The starting design is an 83-residue minibinder whose two helices sit against a largely helical DUF465 domain-containing protein from Brassica.

Target sequence, possibly one domain of the protein: MEATSTKPVEKLHELFEIRKQDHEIRKQDFEMKEKLNKQHMLETLLAKKKPLTEIEMALKNKLISEMLA

Starting design: MSSRRRREIRRRAGILEDKAEIVRGRIAIIRREAKEVKANPDMSEAEKEEALEELVRMVIREQRIIMALMKMIKELEKEAKAD

Predicted structure:
């Protein structure tokens, strides 16, 4: 119980950095999937030949505003 | 041996990053045009709607190019780590 490693703080920092990298990778993956979903929804709304419902029109306008912001 | 290969992978990733930056610049231009359309007093609401729909289609196309480039960069980074 008396010997201390000169590296325990460095090991904890390394593990913390690995967790930060993993979180960032998962965040980027979620953001990419969300962008693809929004693109698909908007393309579907833009391709509809029938008049859009009020809800569909609101979603279309929101997505256009977000993508052009 | 693997040092030479890692340098080549880095060069290829750099080229892809440069292309992604160009595409991000195109998106910024399209968004600036969208602001000008919104503010244009000489366009009817129907004309604005048509123009904005065209501009958003252009943004979607450019975003797909960025996504493809970033996927390629991720694959190169995996290749560099595996060595």
């Amino acid at each position: 119980m008396e010997a201390t490693s000169t590296k325990p703080v460095e090991k904890l920092h390394e593990l913390f950095e690995i967790r930060k990298q993993d979180h960032e990778i998962r965040k980027q993956d979620f953001e990419m999937k969300e962008k693809l979903n929004k693109q698909h929804m908007l393309e579907t709304l833009l391709a509809k030949k029938k008049p859009l419902t009020e809800i569909e029109m609101a979603l279309k306008n929101k997505l256009i505003s977000e993508m052009l912001a | 041996m693997s040092s030479r290969r890692r340098r080549e992978i880095r060069r290829r990733a750099g080229i892809l990053e440069d292309k992604a930056e160009i595409v991000r610049g195109r998106i910024a231009i399209i968004r600036r045009e969208a602001k000008e359309v919104k503010a244009n007093p000489d366009m009817s609401e129907a004309e604005k709607e048509e123009a904005l729909e065209e501009l958003v289609r252009m943004v979607i196309r450019e975003q797909r190019i960025i996504m493809a480039l970033m996927k390629m960069i991720k694959e190169l980074e995996k290749e560099a780590k595996a060595d």

The binder's second helix makes most of the contacts. Its V56 nestles among target L42, I64, M67 and L68, its E49 and E53 form salt bridges with target K60, and its R64 pairs with target E43. From the first helix, R31 and A34 rest on target L68. All structures and binding changes here are computed, and none has been checked by measurement.

## Variant 1

Problem: What do I60M and K74Q do to the starting design?

Solution: Predicted affinity increases, making this the current lead. On the second helix, M60 keeps isoleucine's contacts with target Q39, E43 and M67 and also reaches L42. Q74 hydrogen-bonds to target Q28, which lysine only grazed. Either the longer nonpolar chain or the amide could be responsible.

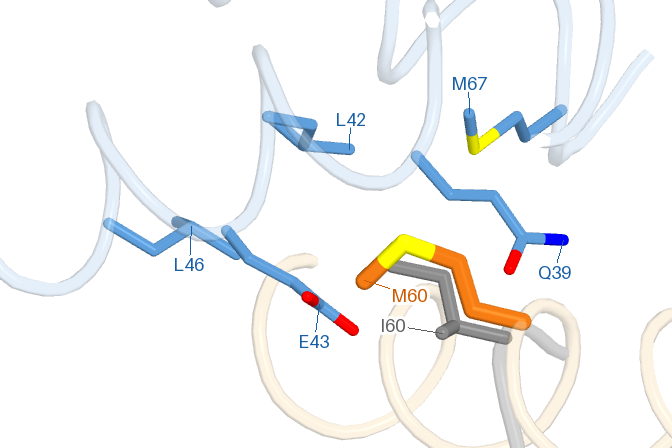
I60M, with the old side chain gray, the new one orange, and target Q39, L42, E43, L46 and M67 blue. Only one of the repeated predictions is pictured each time, with dashes for its possible hydrogen bonds; only those that persist from model to model count as bonds in the text.

## Variant 2

Problem: How does the current lead respond to R57L and K78R?

Solution: Predicted affinity is about the same, so neither is kept. Leucine rests on target L46 as arginine did, suggesting that this contact needs no charge. Binder position 78 finds no lasting partner with either side chain.

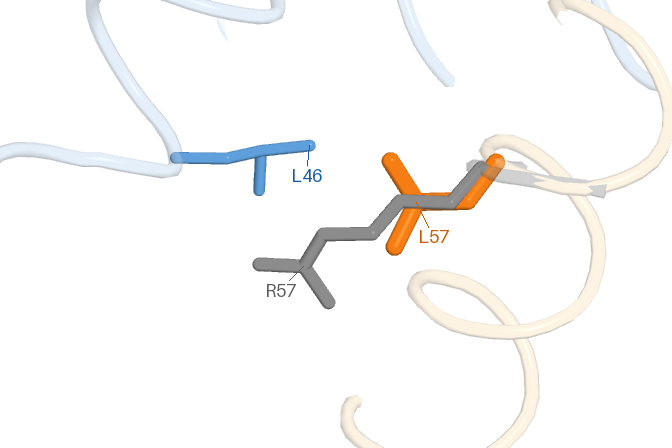
R57L beside target L46.

## Variant 3

Problem: What follows from V23A and Q63R?

Solution: The pair is predicted to destabilize the complex and is dropped. Binder position 63 trades its hydrogen bond to target Q39 for packing against target K35 and M67, and binder R64 and Q74 also lose hydrogen bonds. Position 23 makes no stable contact, so the bulky arginine seems the likelier cause.

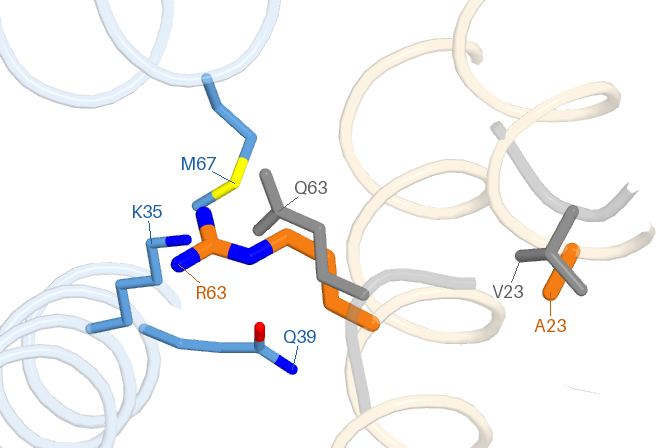
Q63R and V23A, with target K35, Q39 and M67.

## Variant 4

Problem: What happens with E53I, M70I and K81L together?

Solution: They are expected to enhance affinity, and all three enter the current lead. L81 gives up a hydrogen bond to target Q21 but adds nonpolar contact with I18. I70 settles against target M32, which methionine only brushed, and I53 stays on target L46. Better hydrophobic packing may outweigh the salt bridges lost at binder positions 53 and 64.

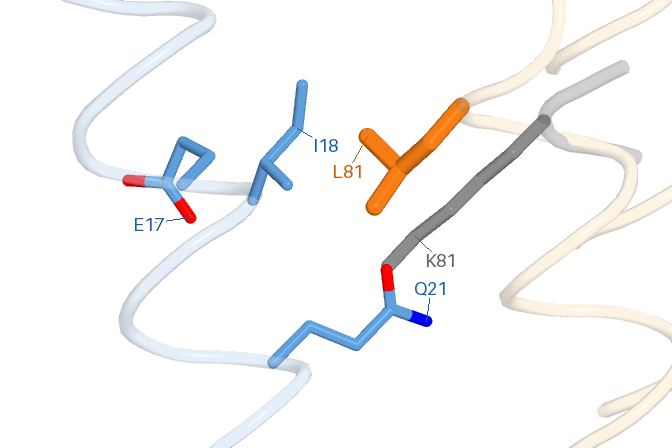
K81L near target E17, I18 and Q21.

## Variant 5

Problem: How do V56M and I70L fare?

Solution: Predicted affinity decreases, and both are discarded. M56 touches the same hydrophobic residues as valine, while binder M60 loses target L42, possibly through crowding. L70 keeps target M32 and adds Q28, though its share of the outcome cannot be separated.

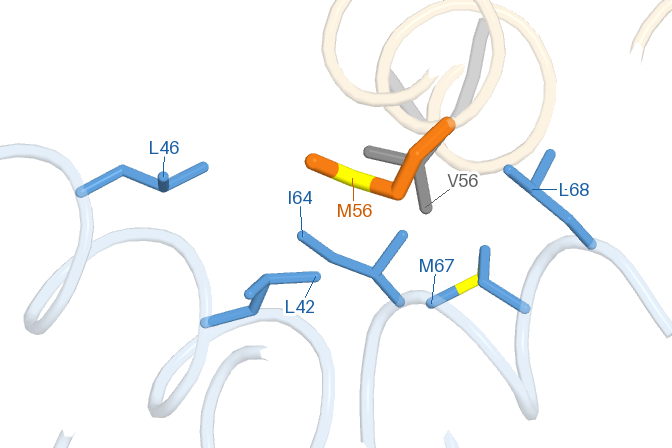
V56M among target L42, L46, I64, M67 and L68.

## Variant 6

Problem: What is the effect of I53M, L55M and E77S?

Solution: Little change in affinity is expected, and the current lead stands. M53 extends from target L46 to I64, M55 still skims target L68, and S77 hydrogen-bonds to target D22 in place of Q21. The binder shifts and loses its E49 salt bridge, so gains and losses may cancel.

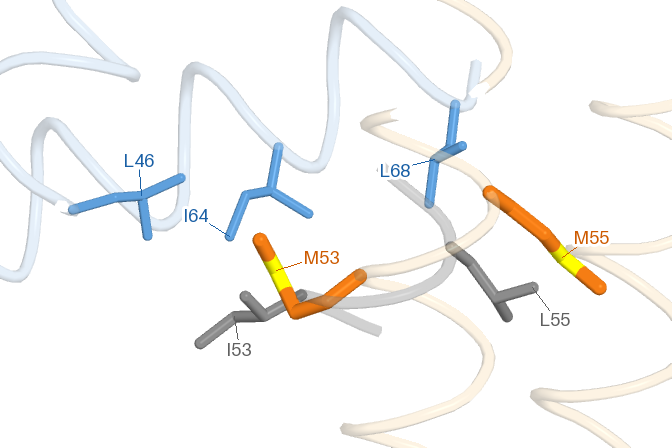
I53M and L55M, with target L46, I64 and L68.

## Variant 7

Problem: What comes of L52N and E77D?

Solution: Predicted affinity holds roughly level, and neither is adopted. Polar N52 lies against target L68 as leucine did. The shorter D77 loses glutamate's hydrogen bonds to target Q21, which suggests they contribute little.

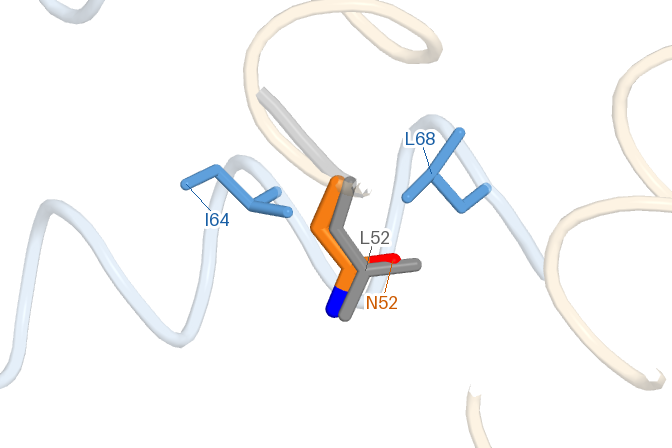
L52N beside target I64 and L68.

## Variant 8

Problem: How do R31M, L55E and Q74N affect the complex?

Solution: They are predicted to destabilize it and are set aside. Methionine keeps target L68 but cannot donate arginine's hydrogen bond to the backbone of target M67. The shorter N74 still bonds to target Q28 but loses D29, while E55 hardly meets target L68. Either missing hydrogen bond could matter, as could reduced packing by binder V56.

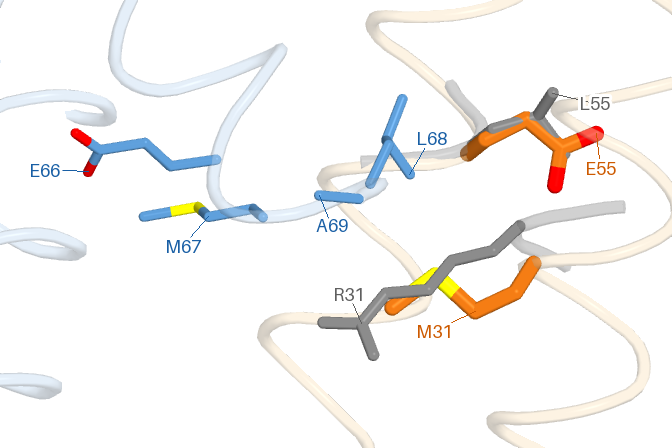
R31M and L55E, with target E66, M67, L68 and A69.

## Variant 9

Problem: What do A34L and E77T bring?

Solution: Predicted affinity decreases sharply, so the current lead stays. The binder shifts, with position 34 moving from target L68 to M67 and position 77 from target Q21 to D22. Binder L52 loses target L68, and V56 loses target I64. Leucine may be too large for the space alanine occupied.

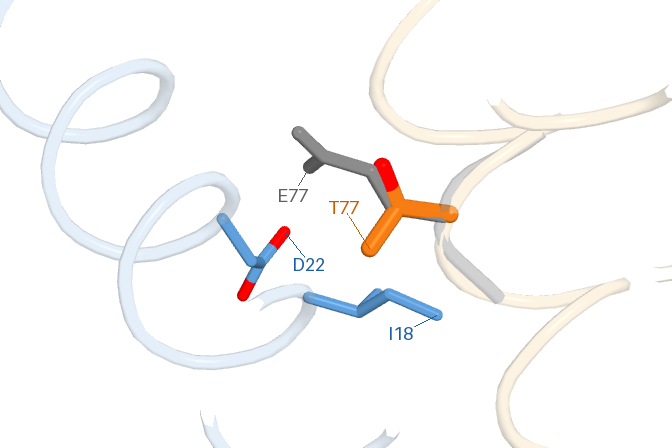
E77T near target I18 and D22, with the old binder overlaid on the new pose.

## Variant 10

Problem: What about A34I with Q74R?

Solution: This pair is expected to reduce affinity greatly and is dropped. R74 turns a hydrogen bond with target D29 into a salt bridge, and I34 stays on target L68. However, binder R31, L52 and V56 lose target A69, L68 and L42, respectively. Bulk at position 34 again seems to disturb nearby packing.

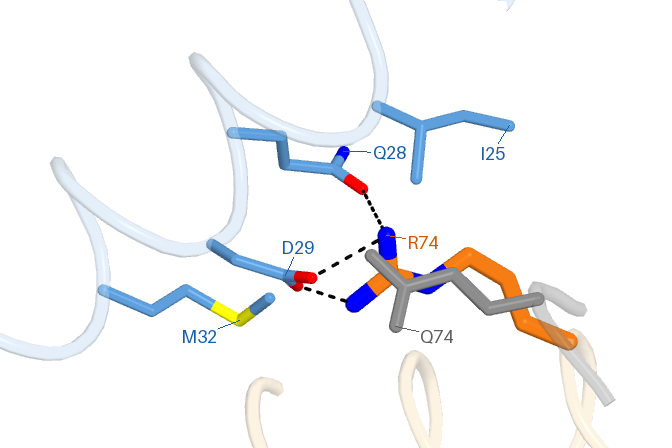
Q74R with target I25, Q28, D29 and M32.

## Variant 11

Problem: How do the first-helix edits I30V and R31E perform?

Solution: They are predicted to destabilize the complex strongly, and neither is retained. V30, like isoleucine, only grazes target L68. E31 loses the hydrogen bond to target M67's backbone and the contact with A69. A negative charge probably suits the carbonyl oxygens at this helix end poorly.

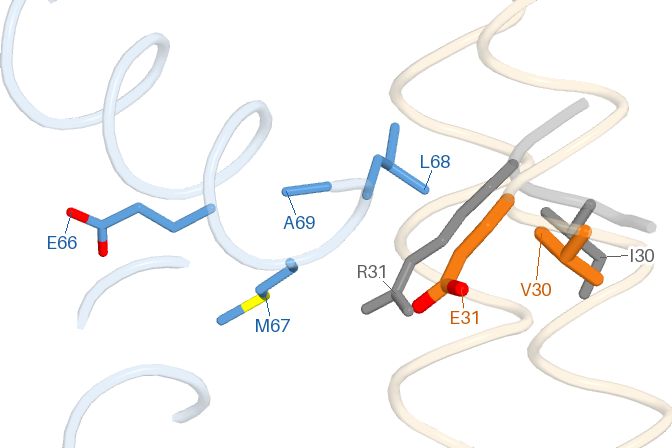
R31E and I30V, with target E66, M67, L68 and A69.

## Variant 12

Problem: What results from L55E and K78Q?

Solution: Predicted affinity is essentially unchanged, leaving the current lead in place. E55 makes fuller contact with target L68 than leucine did, and Q78 lies on target I25 like lysine before it. Both positions appear tolerant of altered charge.

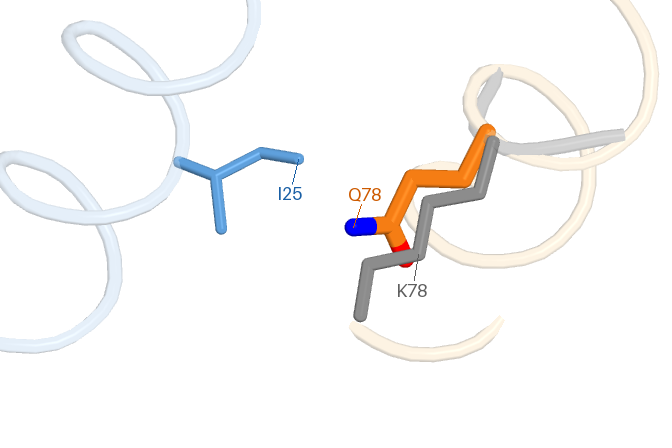
K78Q beside target I25.

## Variant 13

Problem: How do E49W and I70V compare with the current lead?

Solution: Expected affinity is similar, so they are not kept. W49 exchanges the salt bridge with target K60 for packing on N61 and I64, perhaps an even trade. The smaller V70 still reaches target M32.

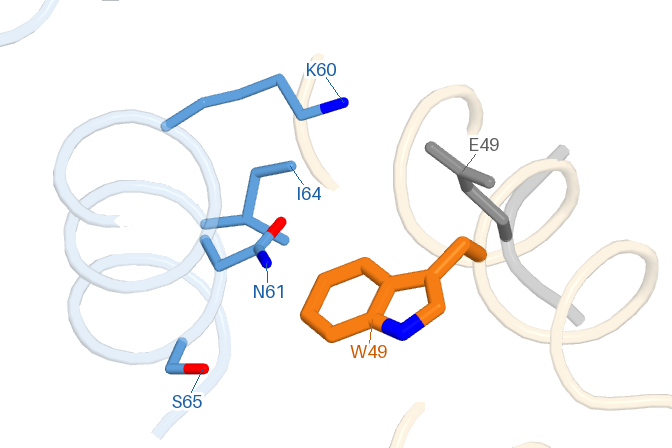
E49W with target K60, N61, I64 and S65.

## Variant 14

Problem: What happens on introducing L52Q and K71L?

Solution: The complex is predicted to be about as stable, and both are left behind. Q52 preserves the contact with target L68. L71 stays against target M32 without lysine's salt bridge to D29, suggesting that this charge pair is dispensable.

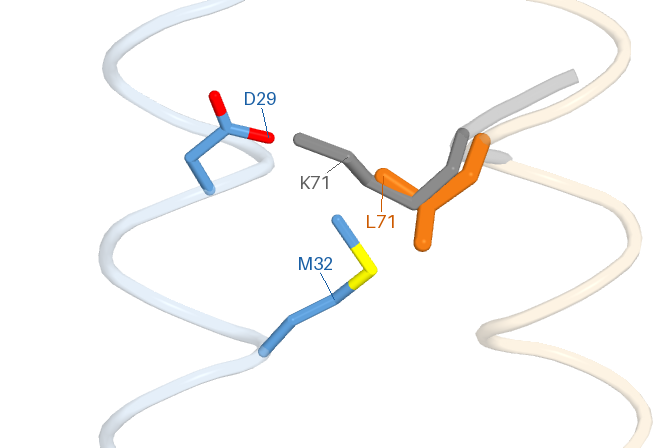
K71L beside target D29 and M32.

## Variant 15

Problem: What do R31K, V56L and R64Y do in combination?

Solution: Predicted affinity decreases steeply, and all are rejected. K31 keeps the positive charge yet misses the backbone of target M67, so charge alone seems insufficient. L56 keeps valine's partners, while binder M60 loses target L42. Y64 moves its hydrogen bond from target Q39 to E43 and touches L36. Any of the three may contribute.

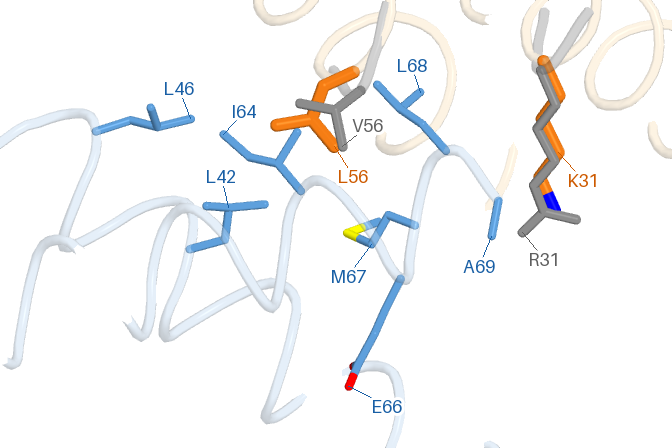
V56L and R31K, with target residues including L42, I64, M67 and L68.

## Variant 16

Problem: Where do M60I and E77I take the design?

Solution: Predicted affinity stays about level, and the current lead remains. I60 lets go of target L42, while I77 replaces hydrogen bonding with packing across target Q21, D22 and I25. The binder shifts, bringing S3 and R6 to target E14 but losing hydrogen bonds to target Q39, changes that may offset each other.

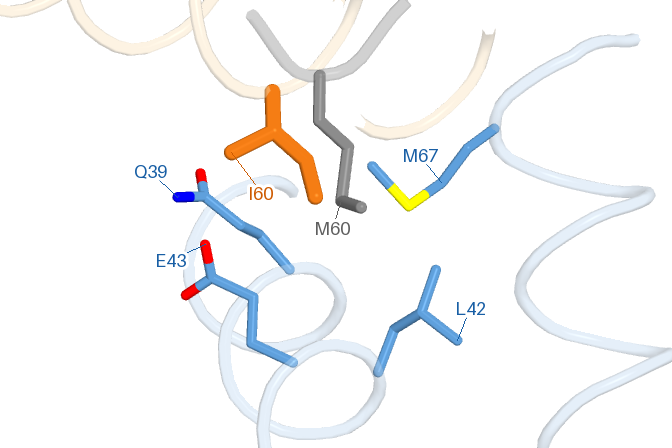
M60I among target Q39, L42, E43 and M67.

## Variant 17

Problem: What is the result of R6Q and R64I?

Solution: Affinity is expected to be much the same, so neither carries forward. Binder position 6 has no persistent partner before or after. Isoleucine loses arginine's hydrogen bond to target Q39 and only skims L36 and Q39. A new backbone hydrogen bond between binder M60 and target Q39 may compensate.

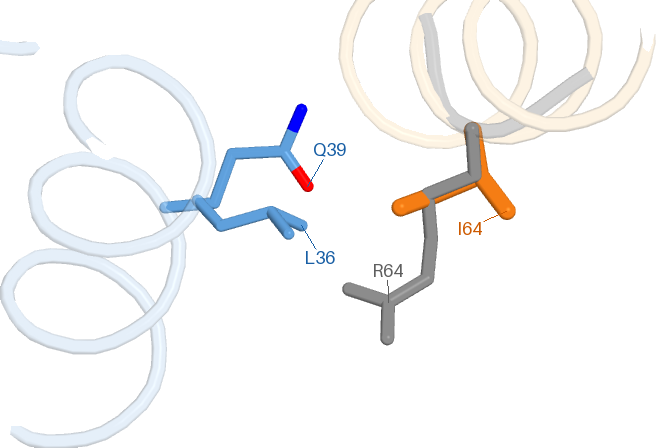
R64I near target L36 and Q39.

## Variant 18

Problem: How does the design respond to E49Y, M67G and L81I?

Solution: Predicted affinity scarcely moves, and the edits are not adopted. Y49 holds target K60 through a hydrogen bond and packing instead of a salt bridge. I81 keeps target I18 and swaps Q21 for D22. Glycine gives up most of the packing on target M32, K35 and L36; the contacts do not explain why this is tolerated.

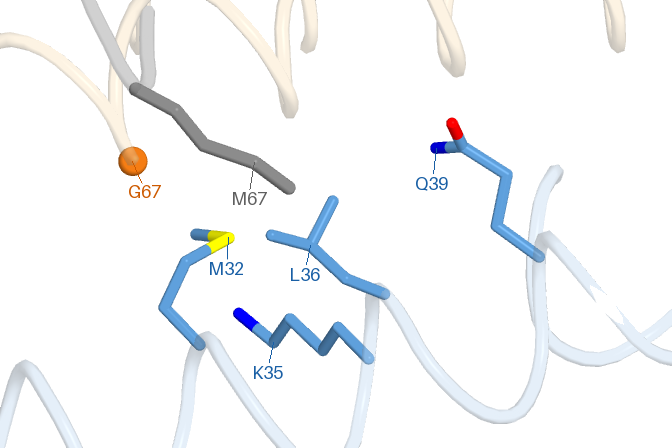
Binder edit M67G, with target M32, K35, L36 and Q39.

## Variant 19

Problem: What follows from E77L and D83N?

Solution: They are predicted to stabilize the complex, and both join the current lead. L77 packs against target Q21 and D22 instead of hydrogen-bonding to Q21, while loop position 83 still has no regular partner. The binder shifts, and its S3 bonds to target T6 and E14, though some central packing is lost. Removing a negative charge near target D22 may help, but other uncharged residues at position 77, alongside different edits, brought no gain.

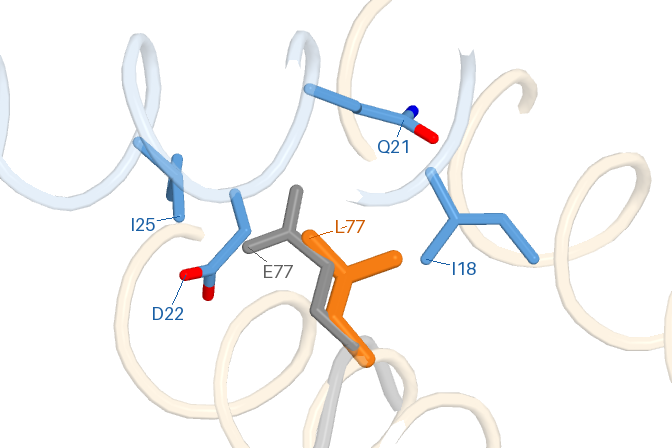
E77L with target I18, Q21, D22 and I25, the old binder overlaid on the new pose.

## The resulting design

Variant 19 is the best overall, with far higher predicted affinity than the start. It carries E53I, I60M, M70I, K74Q, E77L, K81L and D83N.

Final sequence: MSSRRRREIRRRAGILEDKAEIVRGRIAIIRREAKEVKANPDMSEAEKEEALIELVRMVMREQRIIMALIKMIQELLKEALAN

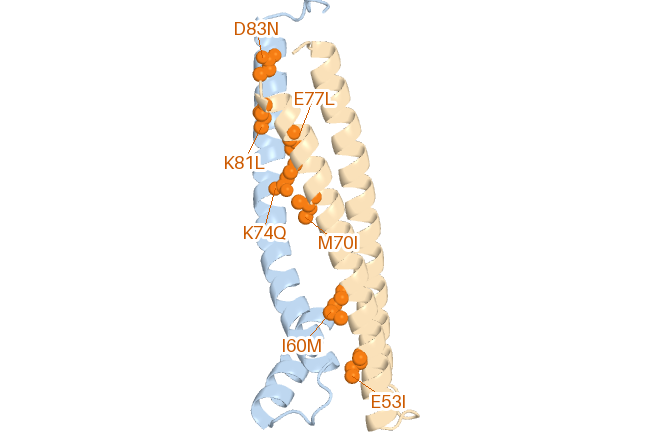
The whole final complex, with the target pale blue, the binder pale orange and side chains that differ from the start as orange spheres.

The predictions favor a long nonpolar face on the binder's second helix: I53 on target L46, V56 and M60 around target M67, I70 on target M32, and L77 and L81 along target I18, Q21 and D22. Polar contacts flank it, with binder Q63 and R64 bonding to target Q39, and binder S3, R6 and R7 engaging target E14. Binder positions 49, 52, 57, 71 and 78 appear permissive.

The tightest preferences seem to lie around target M67 and L68, although no edit was tested alone. There the predictions favor binder arginine at 31 for its hydrogen bond to the target backbone, a small alanine at 34 and a compact valine at 56. They disfavor replacing R31, enlarging A34 or V56 and, on thinner evidence, putting arginine at 63.